Target, a DUF2158 domain-containing protein from Actinomycetes: MAIERGDVLKATTAGGGTIELRALGAPMQGRDFPVVWVCTEAEWRRSQAVGDEADGLPWPLDAVQELATA

Starting antibody Fv: VH: QVQLVQSGGGLVQPGGSLRVSCAASGFAFSDYIMDWVRQAPGKGFEWVGRSKDKANNFTTEYAASVRGRFTISRHTSEDLLYLELNTVKTEDTAVYFCARQNLEEGEYYIIDIGFDIWGQGTMVTVSS VL: DIQMTQSPSSVSASVGDRVIITCRASQGIFHVLAWYQQKPGRAPRLLIYDASTLYSGVPSRFSGRGSGTEFTLTINSLQPEDFATYYCQQLFLFPLTFGGGTKVEIK

This is the structural model for those sequences.
């Protein structure tokens, strides 16, 4: 799965449901497993409007189902 | 008819071990994520860990406070969920609940329902 | 870890009162939040999931609202069976975390 900054991801929550997140970059190796840094749509919009770095968190790559598409 | 019935528990000395069991009935046990949650006397809840469903090969996750000391496992043909507590500390004193994590399937998204079925709770007391 | 902060820690109320319980997440969790009721010596009972959806069999006097970081549980016209402790729970990230609870007591 080719993930780039700004992509909308369909990700699995800790409870097992699904949500949409914004990718802050390409996948990378985390401490114990591959991750992608992500943020909420609201935080993405805030950061884009201000022009600063989005406040995000590392998300397990294996919990990302697919890119959300139109 | 859908229920979780717990057994095991009791008094254990620090550094000791014991097992709490959770028997499921009335639903397809292997198809559900199952969790352990604990409540210290007079306190709120702390998530302990989980066993994922069959589709995820029953892999497990643990809270940092118990990782390396507790083990969650299933006996799937008997619809049993286990929590093995090892190297116990006084801080582990709590009522331990098993719970079913449920989901609601939508057209494009799966919604987190949370713990819709709980066992009755099993008291574990760690005291010297 | 996502901290869940409930307020108030307790409330004294009379039958018929409207009770509002607040839950705050230390970071955004979308709508991925559940509410539970627990009576002494009992297992919790699920009331609300996905922040605002009433679980099957739960009376309509219970309602949930909120998204992001701020959530409320409202009990309209409190009944005698509603005196209990209420907990919120986020299911967004591991570890799953609960609020500290709100005890609803008879005034």
């Amino acid at each position: 799965m080719a993930i780039e900054r700004g992509d909308v991801l369909k990700a699995t929550t800790a409870g097992g449901g699904t949500i949409e997140l914004r990718a802050l970059g390409a996948p990378m190796q985390g401490r114990d497993f591959p991750v992608v840094w992500v943020c909420t749509e609201a935080e993405w919009r805030r950061s884009q409007a201000v022009g600063d770095e989005a406040d995000g968190l590392p998300w397990p790559l294996d919990a990302v189902q697919e890119l959300a598409t139109a | 008819q859908v229920q979780l019935v717990q057994s095991g528990g009791g008094l254990v000395q620090p550094g000791g071990s014991l097992r709490v069991s959770c028997a499921a009935s009335g639903f397809a046990f292997s198809d559900y994520i199952m969790d352990w949650v604990r409540q210290a006397p007079g306190k709120g809840f702390e998530w302990v860990g989980r066993s994922k469903d069959k589709a995820n090969n029953f892999t497990t996750e643990y809270a940092a406070s118990v990782r390396g000391r507790f083990t969650i496992s299933r006996h799937t043909s008997e619809d049993l969920l286990y929590l093995e507590l090892n190297t116990v500390k006084t801080e582990d004193t709590a009522v331990y609940f098993c719970a079913r994590q449920n989901l609601e399937e939508g057209e494009y998204y799966i919604i987190d329902i949370g713990f819709d079925i709980w066992g009755q709770g099993t008291m574990v007391t760690v005291s010297s | 870890d996502i901290q869940m902060t409930q307020s108030p820690s307790s409330v004294s109320a009379s039958v018929g009162d409207r009770v509002i319980i607040t839950c705050r997440a230390s970071q955004g969790i979308f709508h991925v939040l559940a509410w539970y009721q627990q009576k002494p010596g009992r297992a919790p009972r699920l009331l609300i999931y996905d922040a605002s959806t009433l679980y099957s069999g739960v009376p309509s006097r219970f309602s949930g609202r909120g998204s992001g970081t701020e959530f409320t549980l409202t009990i309209n016209s409190l009944q005698p069976e509603d005196f209990a402790t209420y907990y919120c729970q986020q299911l967004f990230l591991f570890p799953l975390t609960f609020g500290g609870g709100t005890k609803v007591e008879i005034k």

Structures and binding changes here are computed predictions, not laboratory measurements. H: and L: mark the antibody's heavy and light chains, and residues without a prefix belong to the target. Numbering runs sequentially along each chain rather than following an antibody scheme.

The site centres on target residues Thr13 to Leu21, where a loop at Ala14 and Gly15 joins two strands. Lys10, Thr40, Glu41 and the strand from Leu57 to Trp59 lie nearby. In the starting model, CDR-H3 runs along Gly15 to Glu20, while CDR-L1 and CDR-L3 cover Ala14 and a hydrophobic patch that includes Ile19, Leu21 and Trp59. Each trial is compared with the parent sequence, meaning the best design so far.

## Trial 1: L:Leu91

What does L:p.Leu91Asn do in CDR-L3? It ranks level with the parent sequence and is not kept. Like leucine, asparagine rests against Gly15 and forms backbone-to-backbone hydrogen bonds with Ala14 and Gly15. These bonds need no particular side chain, which probably explains why a polar residue of similar size serves equally well.

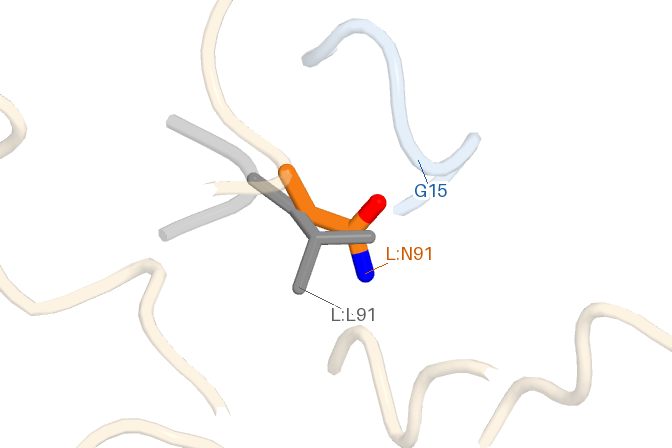
L:p.Leu91Asn beside Gly15, with the old side chain in gray, the new one in orange and the target in blue. Only one of the repeated predictions is pictured each time, with dashes for its possible hydrogen bonds; the description keeps to bonds found in a majority of the models.

## Trial 2: H:Leu103

How does the design fare with H:p.Leu103Asn in CDR-H3? Its rank is about the same, so leucine stays. Leucine lies against Gly16, whereas asparagine gives up that contact and hydrogen-bonds to the Gly15 backbone. Glycines leave the main chain accessible to either kind of interaction, and the exchange appears to be even.

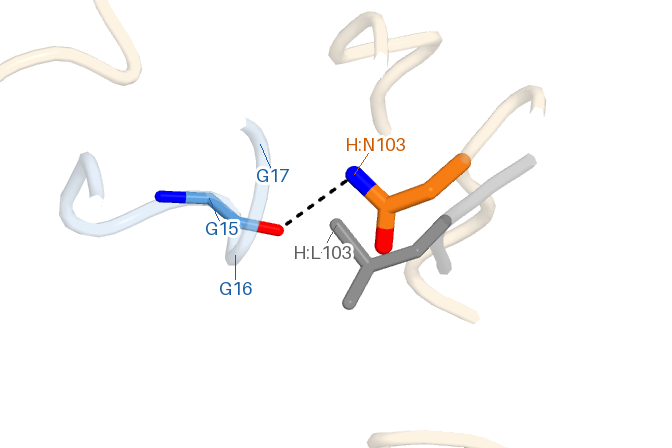
H:p.Leu103Asn with Gly15, Gly16 and Gly17.

## Trial 3: H:Asp112

What follows from H:p.Asp112Gln, further along CDR-H3? The variant ranks lower and is dropped. Aspartate sits against Gly15 and hydrogen-bonds to Thr13 and the backbone of Gly16 and Gly17. With glutamine, the complex cannot be modelled reliably. A short carboxylate is well suited to accepting hydrogen bonds within a tight turn, and the longer, neutral amide probably fits that space less well.

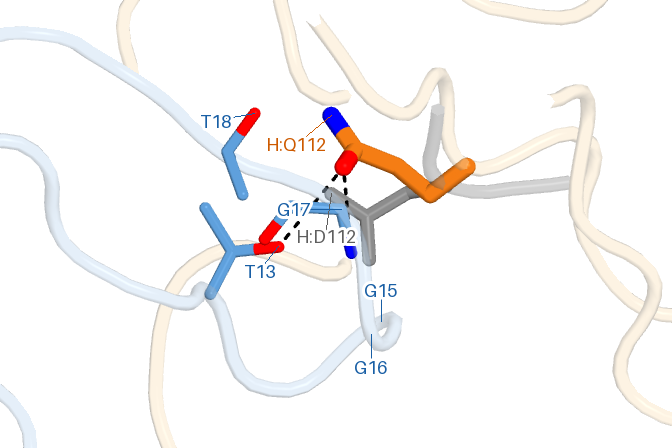
H:p.Asp112Gln with Thr13 and Gly15 through Thr18.

## Trial 4: H:Leu103

Where does H:p.Leu103Gln place the design? About even with the parent sequence, which is retained. Glutamine keeps leucine's contact with Gly16 and adds a hydrogen bond to the Gly15 backbone. The bond brings no evident gain, perhaps because it only replaces one to water. Leucine, asparagine and glutamine all appear acceptable here.

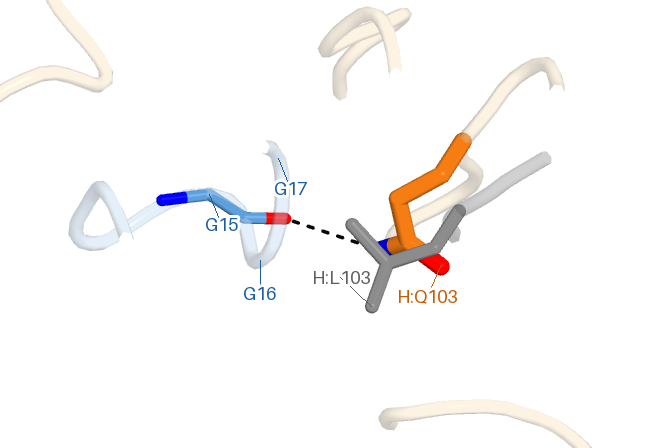
H:p.Leu103Gln with Gly15, Gly16 and Gly17.

## Trial 5: L:Gln27

What is the effect of L:p.Gln27Glu in CDR-L1? The ranking hardly moves, and the replacement is set aside. Glutamine only grazes Leu57, and glutamate has no lasting contact with the target. A charge at this edge of the interface can presumably stay in water at little cost.

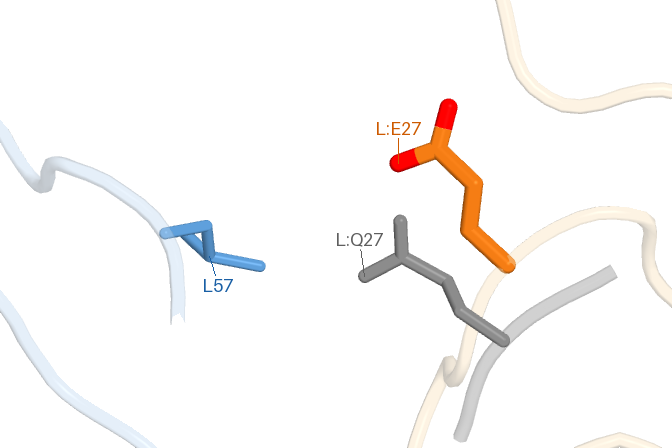
L:p.Gln27Glu near Leu57.

## Trial 6: L:Val32

How does L:p.Val32Pro, also in CDR-L1, compare? It ranks much the same and is not adopted. Valine packs against Thr13, which proline just brushes. Elsewhere, the hydrogen bond from the H:Tyr108 backbone to Lys10 disappears. Neither interaction seems to contribute much, and the loop apparently accommodates proline's rigid ring.

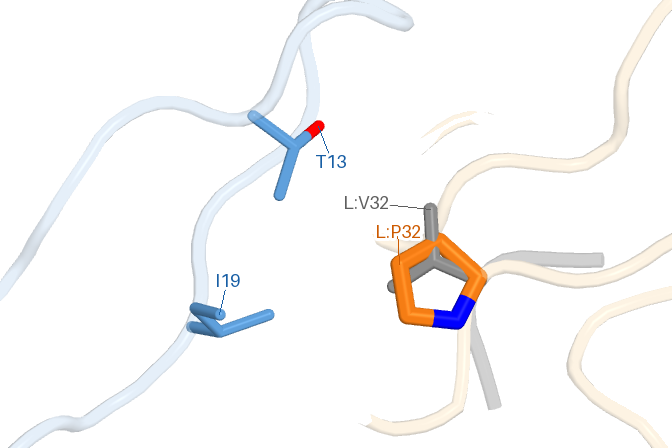
L:p.Val32Pro with Thr13 and Ile19.

## Trial 7: H:Tyr109

What happens with H:p.Tyr109Asp in CDR-H3? The design ranks higher and becomes the parent sequence. Tyrosine lies across Lys10, Thr18 and Glu20 and hydrogen-bonds to Glu20. Aspartate makes only glancing contact with Thr18, Ile19 and Glu20. Meanwhile, H:Tyr108 loses its backbone bond to Lys10 and settles against Glu41 and Arg45, and L:Phe92 gains contact with Thr13.

Aspartate's own contacts do not explain the gain, especially with the like-charged Glu20 nearby. Removing the bulky ring may let neighbouring residues seat more comfortably.

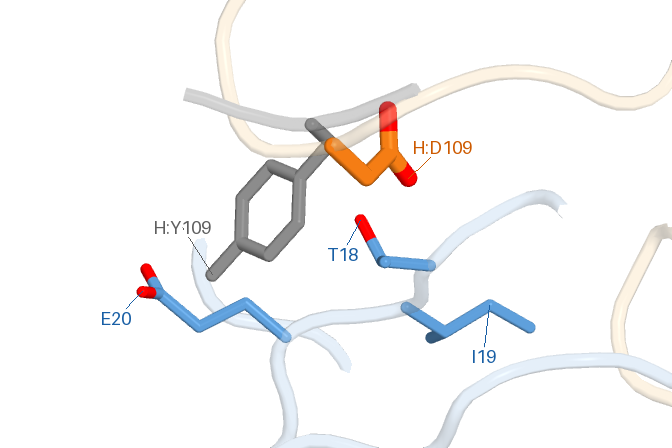
H:p.Tyr109Asp with Thr18, Ile19 and Glu20, the old binder overlaid on the new pose.

## Trial 8: L:Gly28 and L:Phe30

What do L:p.Gly28Ser and L:p.Phe30Tyr do together in CDR-L1? They leave the rank essentially unchanged, and neither is carried forward. Glycine's faint contact with Trp59 is absent with serine. In the current parent sequence, L:Phe30 touches Ile19, Leu21, Val38, Leu57 and Trp59, while tyrosine meets Ile19 and Thr40. H:Tyr108 also leaves Glu41 and Arg45, and L:Phe92 leaves Thr13.

That so much packing can go without penalty suggests it is dispensable, although the effects of the paired replacements cannot be separated.

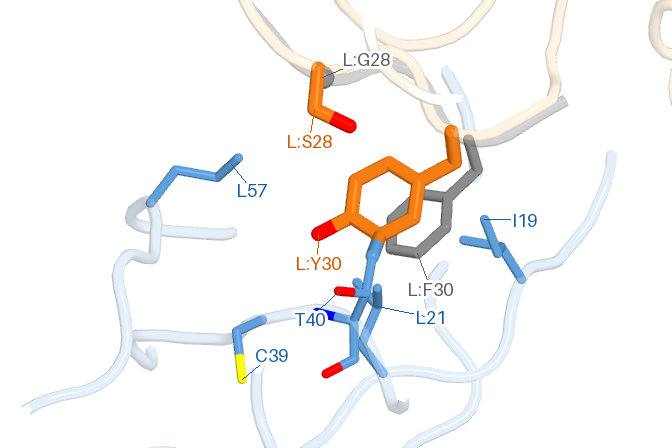
L:p.Phe30Tyr and L:p.Gly28Ser with Ile19, Leu21, Cys39, Thr40 and Leu57, the old binder overlaid on the new pose.

## Trial 9: L:Phe30

How does L:p.Phe30Glu perform? It ranks higher, giving a new parent sequence. Glutamate abandons phenylalanine's hydrophobic contacts and rests against Thr40, and the binder shifts on the target. H:Ile110 now packs against Thr18, and both L:Gln27 and L:Phe92 against Leu57. The contacts of H:Tyr108 with Glu41 and Arg45 go, as does that of L:Phe92 with Thr13.

Glutamate forms no identified salt bridge, so the benefit may come from the new seating. A flexible polar side chain at the rim could leave more of the hydrophobic patch to L:Phe92.

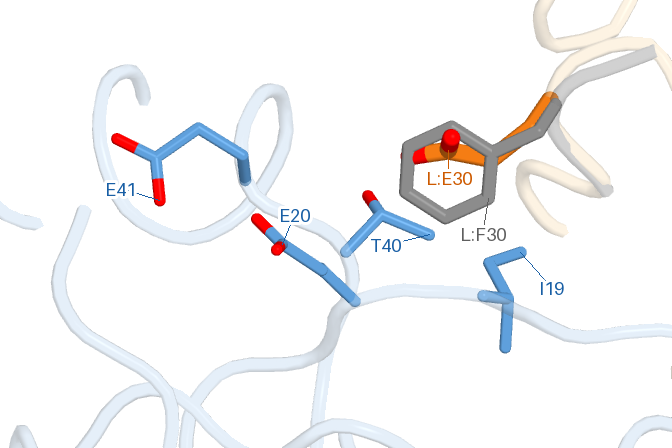
L:p.Phe30Glu with Ile19, Glu20, Thr40 and Glu41, the old binder overlaid on the new pose.

## Trial 10: L:Phe92

What comes of L:p.Phe92Leu in CDR-L3? It ranks lower, so phenylalanine remains. Both residues hydrogen-bond through their backbone to that of Ala14. However, phenylalanine spans Ile19, Leu21, Leu57 and Trp59, while leucine reaches only Trp59. Hydrophobicity alone seems insufficient, and the broad ring is probably needed to cover the patch.

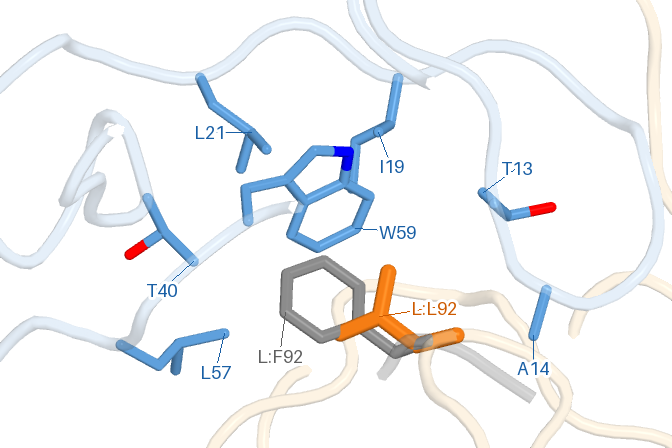
L:p.Phe92Leu among Thr13, Ala14, Ile19, Leu21, Thr40, Leu57 and Trp59.

## Trial 11: H:Tyr108 and L:Phe92

How does the pairing of H:p.Tyr108Trp and L:p.Phe92Asn turn out? It ranks far lower and is discarded. In the parent sequence, H:Tyr108 scarcely reaches Lys10, whereas L:Phe92 covers the hydrophobic patch. The variant yields no dependable pose. Small, polar asparagine is a plausible cause, given the leucine result, but the bulkier tryptophan may also contribute.

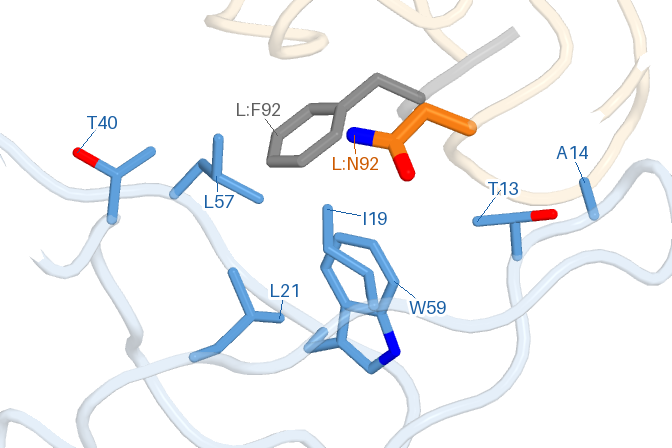
L:p.Phe92Asn with Thr13, Ala14, Ile19, Leu21, Thr40, Leu57 and Trp59.

## Trial 12: L:Leu96

What does L:p.Leu96Arg do near the end of CDR-L3? The design ranks much lower, and leucine is kept. Leucine packs against the methyl group of Ala14, but with arginine no binding arrangement is predicted with confidence. The long, charged side chain probably crowds the space that receives the target's loop and finds no partner for its charge there.

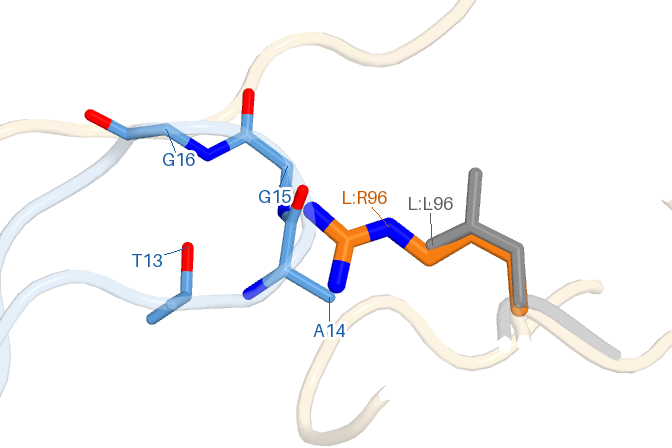
L:p.Leu96Arg with Thr13 through Gly16, the variant overlaid on the earlier design's pose.

## Trial 13: H:Tyr108

How does H:p.Tyr108Asn in CDR-H3 affect the ranking? Very little, and the parent sequence stands. Tyrosine's marginal contact with Lys10 gives way to no persistent contact at all. The aromatic ring appears unnecessary in this pose.

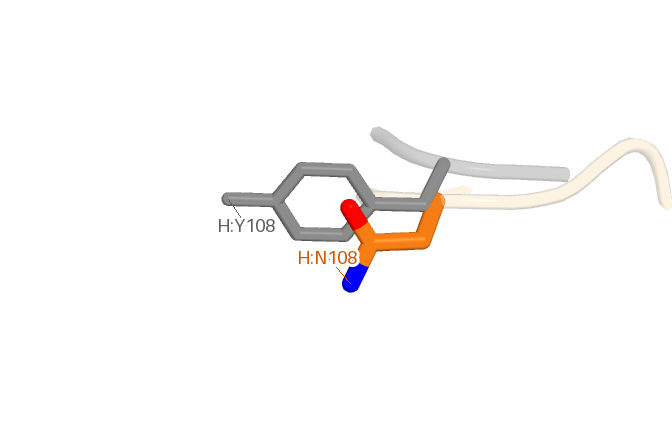
H:p.Tyr108Asn, with no target residue close enough to be drawn.

## Trial 14: H:Ala28

What about H:p.Ala28Thr in CDR-H1? The two designs rank alike, and alanine stays. Neither residue consistently touches the target, so threonine's added methyl and hydroxyl groups presumably have nothing there to engage.

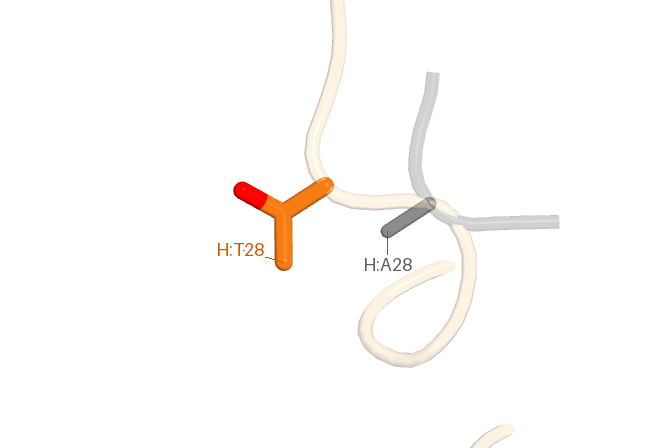
H:p.Ala28Thr, with no target residue within drawing range.

## Trial 15: H:Lys52 and L:Leu93

Where do H:p.Lys52Arg in CDR-H2 and L:p.Leu93Met in CDR-L3 take the design? It ranks higher, and both enter the parent sequence. Neither lysine nor arginine at H:52 makes sustained contact with the target. At L:93, methionine packs against Leu57 and Trp59, just as leucine does.

The unchanged contacts leave the gain unexplained. Methionine's flexible, sulfur-containing chain may fit the tryptophan ring better, or arginine may act indirectly, but neither replacement is tested alone.

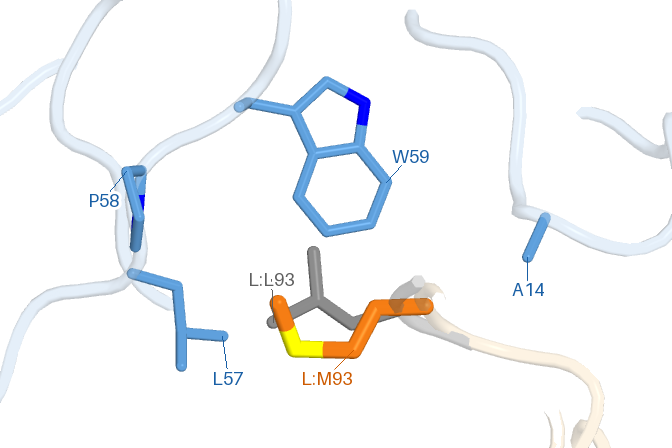
L:p.Leu93Met with Ala14, Leu57, Pro58 and Trp59.

## Trial 16: H:Ile110 and L:Phe92

What results from H:p.Ile110Phe in CDR-H3 combined with L:p.Phe92Pro? The pair ranks far lower and is rejected. H:Ile110 normally lies against Gly17 and Thr18 and hydrogen-bonds to Thr18 through its backbone, while L:Phe92 bonds to Ala14 and covers the hydrophobic patch. The variant has no reliably predicted pose.

Proline removes the aromatic ring and constrains the backbone at L:92, and phenylalanine at H:110 could crowd the target strand. Either or both may be responsible.

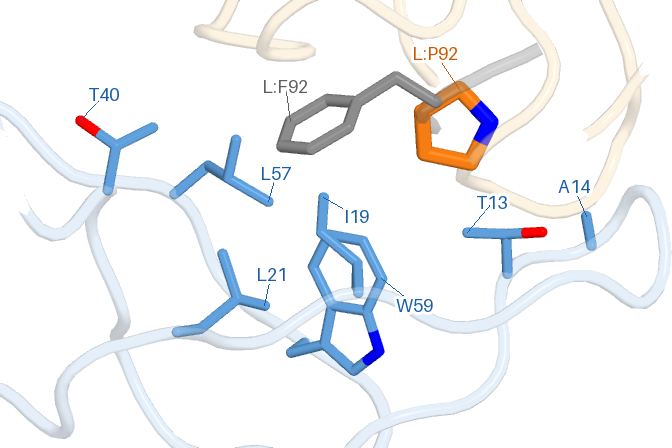
L:p.Phe92Pro with Thr13, Ala14, Ile19, Leu21, Thr40, Leu57 and Trp59.

## Trial 17: H:Tyr108

How does H:p.Tyr108Asn fare in the current parent sequence? It again ranks about level and is left out. Tyrosine only skims Lys10, while the asparagine variant this time hydrogen-bonds to Lys10 through its backbone. That bond comes and goes across the trials without tracking rank, which suggests it matters little.

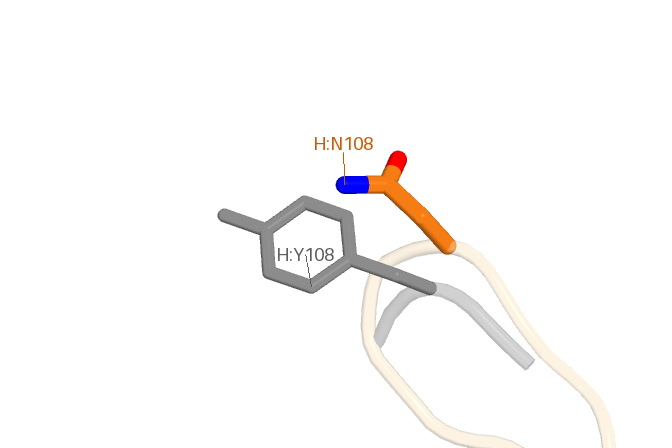
H:p.Tyr108Asn, with no target residue near enough to appear.

## What the target wants

The best design overall is the one from trial 15: VH: QVQLVQSGGGLVQPGGSLRVSCAASGFAFSDYIMDWVRQAPGKGFEWVGRSRDKANNFTTEYAASVRGRFTISRHTSEDLLYLELNTVKTEDTAVYFCARQNLEEGEYDIIDIGFDIWGQGTMVTVSS VL: DIQMTQSPSSVSASVGDRVIITCRASQGIEHVLAWYQQKPGRAPRLLIYDASTLYSGVPSRFSGRGSGTEFTLTINSLQPEDFATYYCQQLFMFPLTFGGGTKVEIK

It carries H:p.Lys52Arg, H:p.Tyr109Asp, L:p.Phe30Glu and L:p.Leu93Met. It ranks far higher than the start in predicted binding, and its modelled interface is moderately confident.

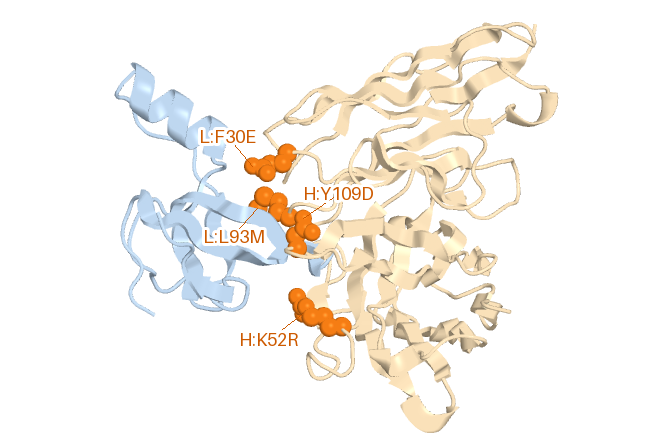
The whole final complex, with the target in pale blue, the binder in pale orange and side chains that differ from the start as orange spheres.

The predictions favor a binder that grips the backbone from Ala14 to Thr18. H:Arg50, H:Gln101 and H:Asp112 do so with polar side chains, while H:Ile110, L:Leu91 and L:Phe92 use their own backbones. H:112 does better with short, acidic aspartate than with glutamine. L:Phe94 and L:Leu96 give Ala14 nonpolar surroundings, although L:Phe94, like H:Arg50 and H:Gln101, is never varied.

On the patch formed by Ile19, Leu21, Leu57 and Trp59, the predictions favor a broad aromatic ring at L:92, with a hydrophobic neighbour at L:93. Methionine is the choice there, though it shares the credit with H:Arg52. At H:109 and L:30, acidic residues rank higher than the original aromatics despite touching less of the target, and in the final model L:Glu30 rests against Ile19 and Thr40. The single replacements tried at H:28, H:103, H:108, L:27, L:32 and L:91 make little difference.

The models argue against placing arginine at L:96, lengthening and neutralizing H:Asp112, or shrinking L:Phe92. They also warn against choosing a residue simply because it adds contacts.